# Mutating a nanobody against a Treponema BrnT family toxin

The surface this nanobody covers on its target, a BrnT family toxin from Treponema, combines strands bearing glutamates, neighbouring loops and aromatic side chains on helices. All structures and outcomes here were predicted by computation, and none was measured in an experiment.

Target sequence: MGKTVIHGNFEWDSDKAETNKKKHGIAFEEILPMFYSPLFWEQLDTAHSTAEETRYWGIARINGFVVVVCNYMEKKRIRIISARISTKEEERRYEEWCKQFYR

Starting nanobody: QVQLQESGGGLVQAGGSLRLSCAASGTSDDINRMGWYRQAPGKEREFVATIRETGITGYADSVKGRFTISRDNAKNTVYLQMNSLKPEDTAVYYCAVWVANRYAEIYWGQGTQVTVSS

Predicted starting complex, target first:
């Protein structure tokens, strides 16, 4: 494990950030605006949550183009674990979810 | 089922202030985000402000610097302090609550009217 990087209200492991950038082409610094989006969809990550550690999936469109799926924990800060481009199915479900705000 | 009780709307002169409240009840699940949206007649519902359990906030550009969102986690209550009100702020204001569970549930209040007169 690398060291914890602190970035305002956010934090992450430096080695995870490097691995994520190599694998998915996303720097964690680039996706932070999603957490301030009015259309930020959050749900419990049942597959990775334990009694000791609760994880979430966050989904939002950033920069007007790309729907990003982010795994994180929320404690004192938001700890980012991973981030990737959505699948087309995930994007479709996200867009359907967004409609409830613009009826 | 989550139930939302909104209050604090009314009629106010331009330049005045109002404070909206929304209390959530009926769940032991964590409420990870609370927020306010508004809808004027003939327009789409628009985002106003949100606040996370951690205290992280977001605001629409049209209200930045005039509105302040806050929450009392012990009471599951969110507040919107609206200062320097303008006639354009006239709308029905809706509370929204995001419950951190496996279904990513969102609950909406019934709305409270805010009317800002010239």

Numbering runs sequentially along each chain, without an antibody numbering scheme. At the start, the nanobody's CDR1 and CDR2 loops met the target's Glu42 and Glu74, while CDR3 lay along its Trp41–Leu44 strand and against its Trp97 and Phe101. Every mutation was in the nanobody, and each variant was compared with the reference, the best design up to then.

## Arg102→His + Ala104→Val

Arg102→His + Ala104→Val ranked far worse than the starting design. In CDR3, Arg102 had only grazed the target's Leu44 and Thr46, while Ala104 sat against target Trp41 and Gln43. The variant had no reliable pose. Branched valine may have crowded the strand, though neither mutation was isolated.

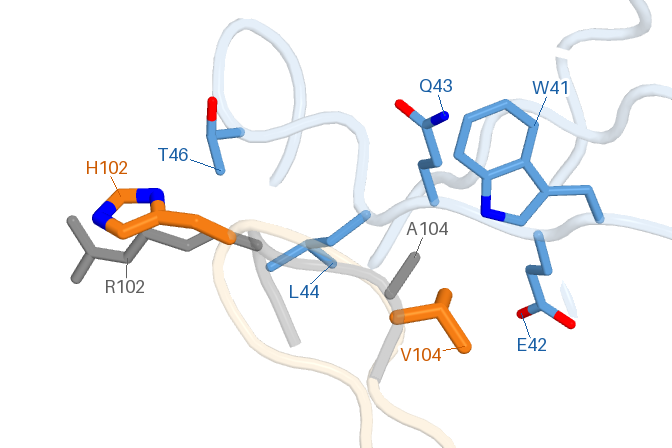
Ala104→Val and Arg102→His near target Trp41, Gln43, Leu44 and Thr46, with old side chains gray, new ones orange and target residues blue. In every panel, a dashed line is a polar contact in that particular model; the description keeps to bonds found in a majority of the models.

## Arg33→Leu + Trp98→Ile

Arg33→Leu + Trp98→Ile scored far below the reference. Arg33 in CDR1 had hydrogen-bonded to the target backbone at Ser37 and Phe40, and Trp98 in CDR3 had rested on target Phe101. Leucine cannot make those bonds and isoleucine offers less surface; either could explain why no convincing complex emerged.

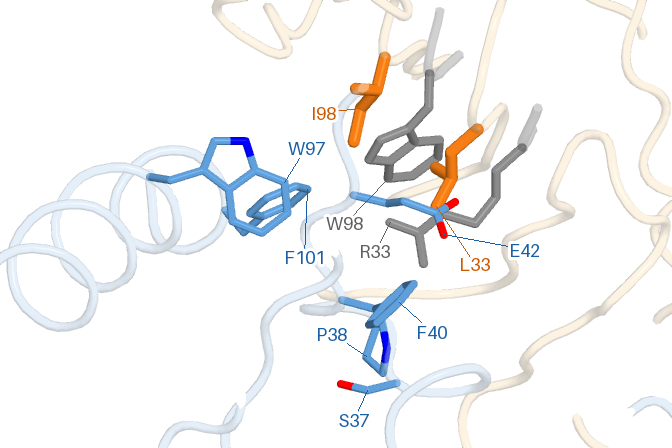
Arg33→Leu and Trp98→Ile with target Ser37, Phe40 and Phe101.

## Arg52→Met + Arg102→Thr

Arg52→Met + Arg102→Thr was expected to hurt greatly. Arg52 in CDR2 had formed salt bridges with the target's Glu42 and Glu74, which neutral methionine cannot do. That seems a likelier reason for the uncertain placement than the change at peripheral Arg102.

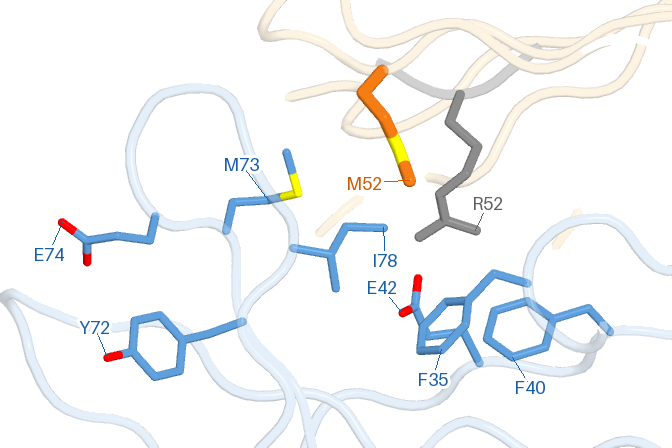
Arg52→Met facing target Glu42, Glu74 and Ile78.

## Thr54→Ser + Ile56→Thr

Thr54→Ser + Ile56→Thr ranked worse. In CDR2, Thr54 had hydrogen-bonded to target Glu74, and Ile56 had nestled among target Asn9, Tyr36 and Ile78. Both replacements shed nonpolar surface, perhaps loosening the loop's fit, but the pose was too uncertain to tell.

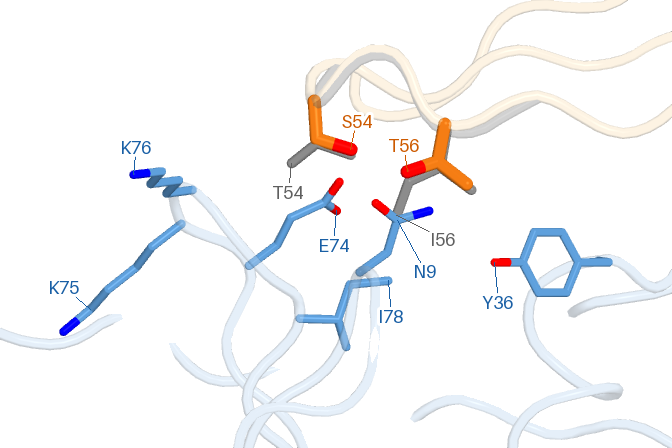
Ile56→Thr and Thr54→Ser, overlaid on the reference pose, near target Asn9, Tyr36, Glu74 and Ile78.

## Asn32→Tyr

Asn32→Tyr alone scored far below the reference. This CDR1 asparagine had hydrogen-bonded to the target's Glu42. With tyrosine, no dependable pose was found, suggesting that a large ring fits poorly where the compact amide sat.

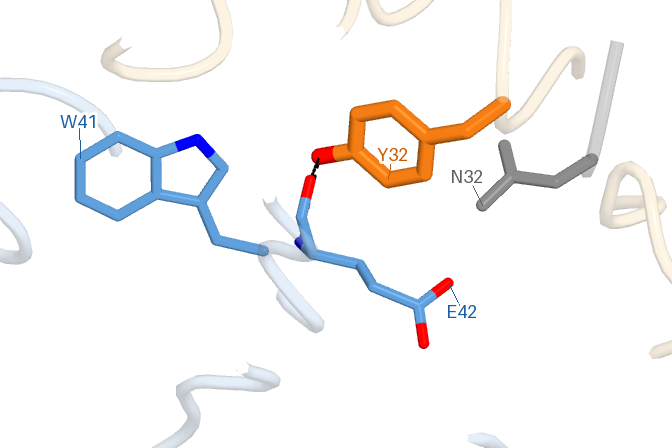
Asn32→Tyr beside target Trp41 and Glu42.

## Arg33→Val + Ala100→Trp

Arg33→Val + Ala100→Trp ranked far worse. Valine gave up Arg33's means of bonding to the target backbone, and tryptophan added bulk in CDR3 where Ala100 had already touched target Tyr56. Either might account for the lack of a credible pose.

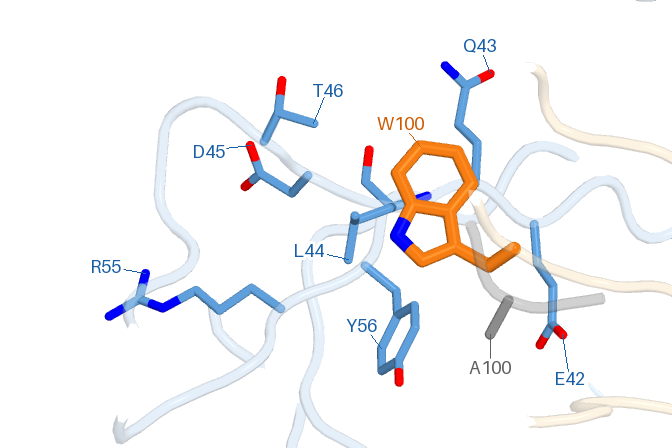
Ala100→Trp, overlaid on the reference pose, near target Gln43, Leu44 and Tyr56.

## Ile106→Leu

Ile106→Leu ranked better and became the reference. In CDR3, isoleucine had contacted the target's Trp97 and Phe101; leucine lay against Pro38 and Phe101. Elsewhere, the nanobody's Arg33 gained a salt bridge to target Glu42, while its Asn32 lost a hydrogen bond there. Moving the side chain's branch point may have let the whole interface settle differently.

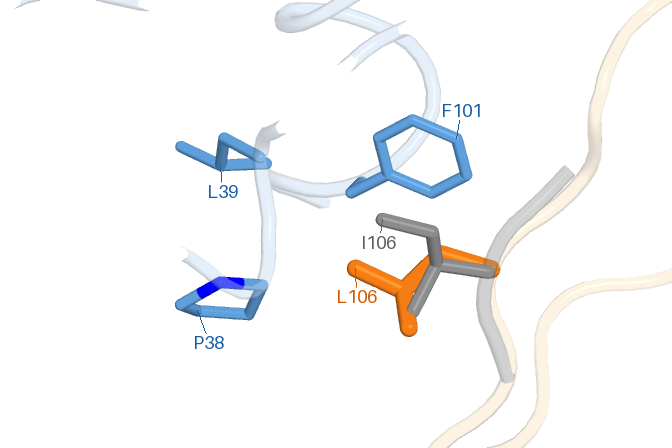
Ile106→Leu near target Pro38 and Phe101, with the old nanobody overlaid on the new pose.

## Thr50→Glu + Ala104→Met

Thr50→Glu + Ala104→Met scored far below the new reference. Thr50 in CDR2 had just brushed target Tyr36, and Ala104's backbone had hydrogen-bonded to target Trp97. The variant could not be placed reliably. A negative charge near an acidic surface and a longer side chain at 104 were both plausible causes.

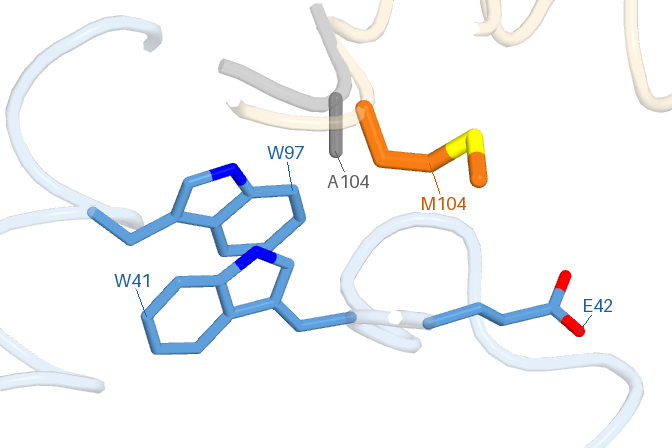
Ala104→Met, overlaid on the reference pose, beside target Trp41, Glu42 and Trp97.

## Thr54→Asn

Thr54→Asn ranked worse. Asparagine stayed against the target's Glu74 but traded threonine's hydrogen bond to it for one to the backbone of target Lys75. The pose shifted, and the framework residues Tyr37 and Phe47 lost contacts with target Tyr36. Other contacts formed, so the cause of the decline was unclear.

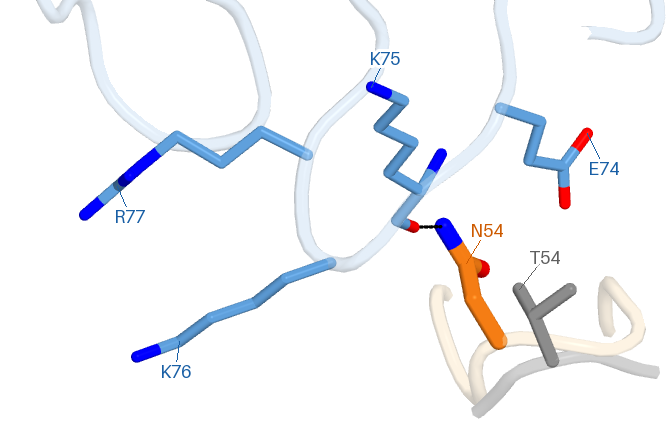
Thr54→Asn beside target Glu74 and Lys75.

## Arg52→Met + Trp98→Phe

Arg52→Met + Trp98→Phe was expected to hurt severely. Methionine again removed the charge that paired with target Glu42 and Glu74. Phenylalanine lacked the ring NH through which Trp98, in this reference, bonded to the backbone of target Pro38. No trustworthy pose remained to separate the two effects.

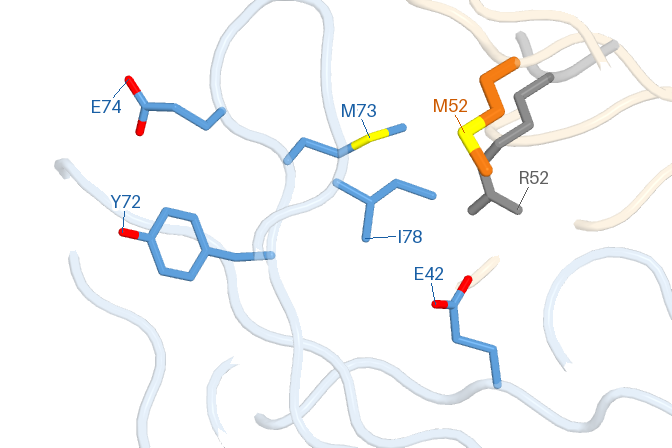
Arg52→Met near target Glu42, Tyr72 and Glu74.

## Thr54→Asn + Trp98→Phe

Thr54→Asn + Trp98→Phe scored above the reference, and both mutations were carried forward. Asn54 again reached the backbone of target Lys75. In a shifted pose, Phe98 left the target's Pro38 for its Trp97 and Phe101, and framework Tyr37 also met Phe101.

Because Asn54 alone had ranked worse, Phe98 made the difference in this background, probably by fitting against the aromatic pair. That also pointed to Met52 as the main liability in the preceding variant.

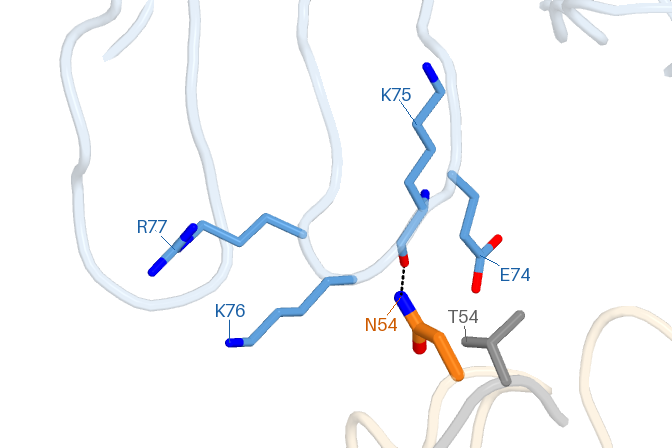
Thr54→Asn near target Glu74, Lys75 and Lys76.

## Arg52→Ser + Ala104→Arg

Arg52→Ser + Ala104→Arg ranked far worse. Serine was too short and uncharged to replace the salt bridges to target Glu42 and Glu74, and arginine put a long chain where alanine had met target Trp41 and Gln43. The pose was unreliable, with no sign that the relocated charge compensated.

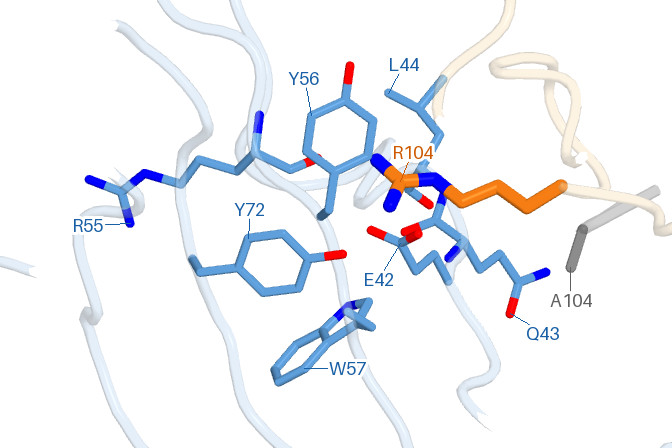
Ala104→Arg, overlaid on the reference pose, near target Glu42, Gln43 and Tyr56.

## Asn54→Leu

Asn54→Leu scored below the reference. Leucine, similar in size but nonpolar, kept contact with the target's Glu74 and lost the hydrogen bond to its Lys75 backbone. The nanobody's Phe98 also parted from target Trp97. The polar bond may have helped hold the pose.

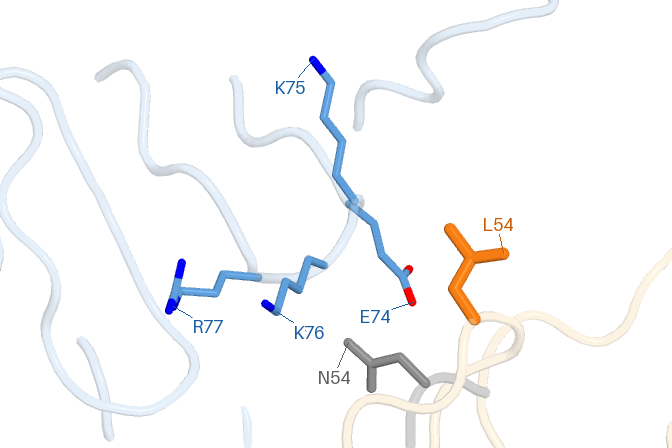
Asn54→Leu beside target Glu74 and Lys75.

## Ala104→Asn

Ala104→Asn was expected to hurt. Alanine had touched the target's Trp41 and Gln43; asparagine lost Gln43 but hydrogen-bonded to Trp41 and the Glu42 backbone. New bonds need not pay off: accommodating a larger group and stripping away its water may have cost more than they returned.

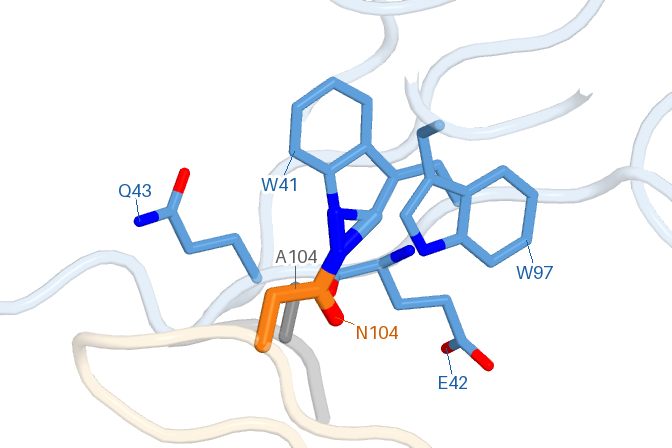
Ala104→Asn among target Trp41, Glu42, Gln43 and Trp97.

## Gly58→Asn + Ala104→Gly

Gly58→Asn + Ala104→Gly ranked far better and took over as the reference. In CDR2, glycine had scarcely reached the target's Tyr36, whereas Asn58 lay against it and hydrogen-bonded to its backbone. Gly104 exchanged alanine's packing for backbone hydrogen bonds to target Trp41 and Trp97, and the nanobody's Leu106 gained contact with Trp97. Losing the methyl group may have let CDR3 approach more closely, but each mutation's share of the gain remained unknown.

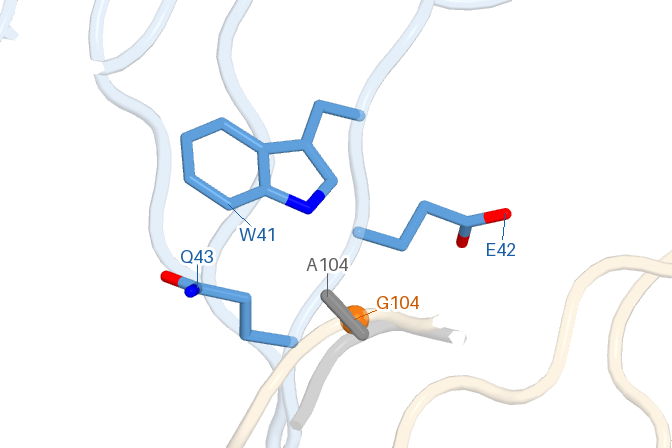
Ala104→Gly alongside target Trp41, Glu42 and Gln43.

## Arg102→Ser + Tyr103→Leu

Arg102→Ser + Tyr103→Leu scored below the reference. Before and after, these CDR3 positions only skimmed the target around Gln43, so their own contacts explained little. The nanobody's Ala100 lost its packing against target Glu42 and Gln43, hinting at a change in loop shape.

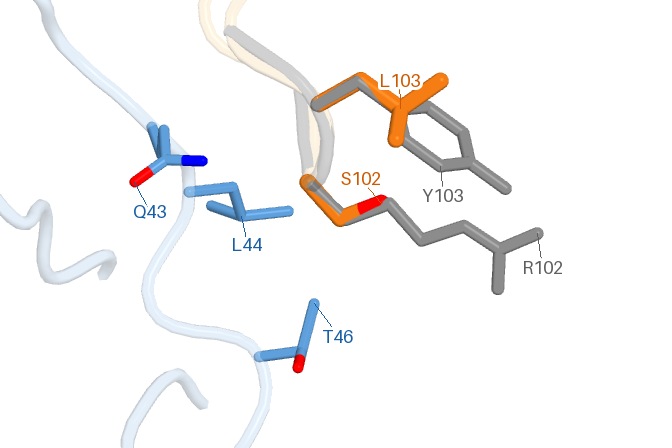
Arg102→Ser and Tyr103→Leu near target Gln43, Leu44 and Thr46.

## Asn32→Trp + Asn58→His

Asn32→Trp + Asn58→His ranked far worse. Trp32 replaced a hydrogen bond to target Tyr56 with one to target Glu42 and pressed against both, while the nanobody's Arg33 and Ala100 lost packing against Glu42. His58 still touched target Tyr36 but lacked the bond to its backbone. Crowding at 32 would fit the earlier tyrosine result, though either mutation could have contributed.

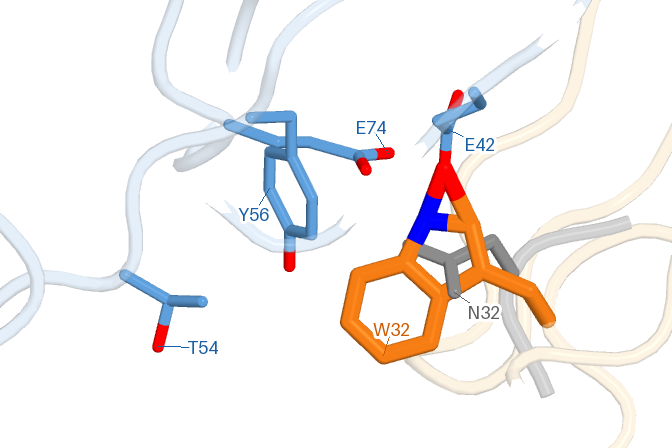
Asn32→Trp near target Glu42, Tyr56 and Glu74.

## Asn58→Met

Asn58→Met was expected to hurt. Methionine spread across the target's Asn9, Phe10 and Tyr36 but could not keep the hydrogen bond to the Tyr36 backbone. Framework Tyr37 also lost its bond to target Pro38 and its contact with target Phe101. A well-placed polar bond apparently suited this site better than broader nonpolar contact.

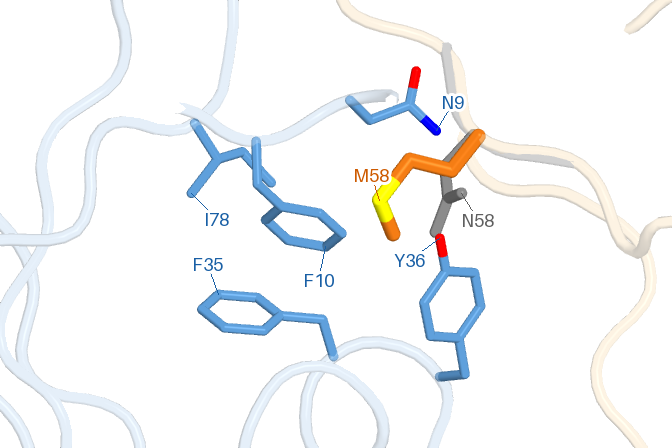
Asn58→Met near target Asn9, Phe10 and Tyr36, with the old nanobody overlaid on the new pose.

## Arg52→Asn + Arg102→Leu

Arg52→Asn + Arg102→Leu scored far below the reference and gave no convincing complex. Arg102 had made only glancing contact, so the probable cause was losing Arg52's salt bridges to target Glu42 and Glu74. Asparagine has neither the charge nor the reach of arginine.

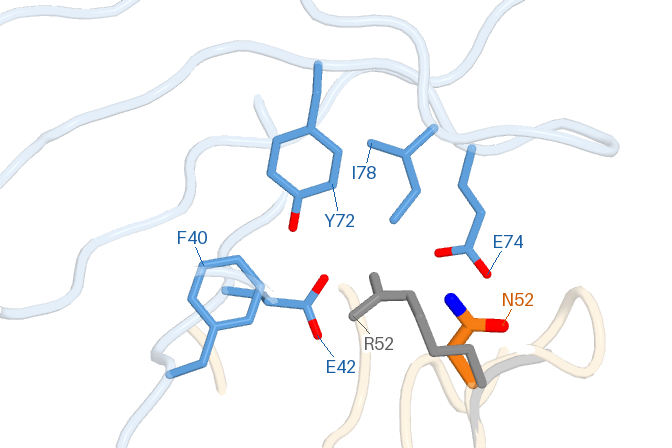
Arg52→Asn, overlaid on the reference pose, near target Glu42, Glu74 and Ile78.

## The final design

The best design carried Thr54→Asn + Gly58→Asn + Trp98→Phe + Ala104→Gly + Ile106→Leu. It ranked far better than the start, with a confidently predicted interface.

Final nanobody: QVQLQESGGGLVQAGGSLRLSCAASGTSDDINRMGWYRQAPGKEREFVATIRENGITNYADSVKGRFTISRDNAKNTVYLQMNSLKPEDTAVYYCAVFVANRYGELYWGQGTQVTVSS

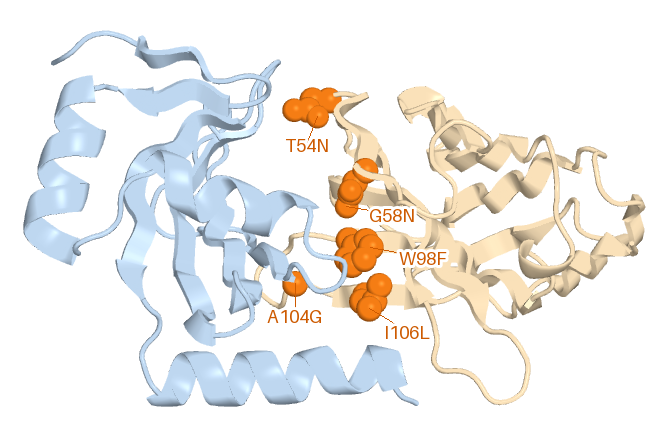
The final complex, with the target pale blue, the nanobody pale orange and side chains that differ from the start as orange spheres.

## What this target wants from a binder

The predictions favor positive charge facing the target's Glu42 and Glu74, supplied by the nanobody's Arg52 and Arg33. Every variant lacking either arginine ranked far worse, although each carried a second mutation.

Around that centre, they favor compact polar side chains: Asn32 bonding to target Tyr56, Asn58 to the target backbone at Tyr36, and Asn54 to the backbone at Lys75. Asn54 was part of a gain only alongside Phe98. The target's Trp97 and Phe101 appear to suit nonpolar partners, namely Phe98 and Leu106, with framework Tyr37 and Trp108 also covering Phe101.

Along the target's Trp41–Leu44 strand, the models favor small residues, Ala100 and Gly104, with hydrogen bonds made by the nanobody's backbone. They argue against large rings at nanobody position 32, anything bigger than alanine at 104, and nonpolar replacements for Asn54 or Asn58, even when these bring new contacts.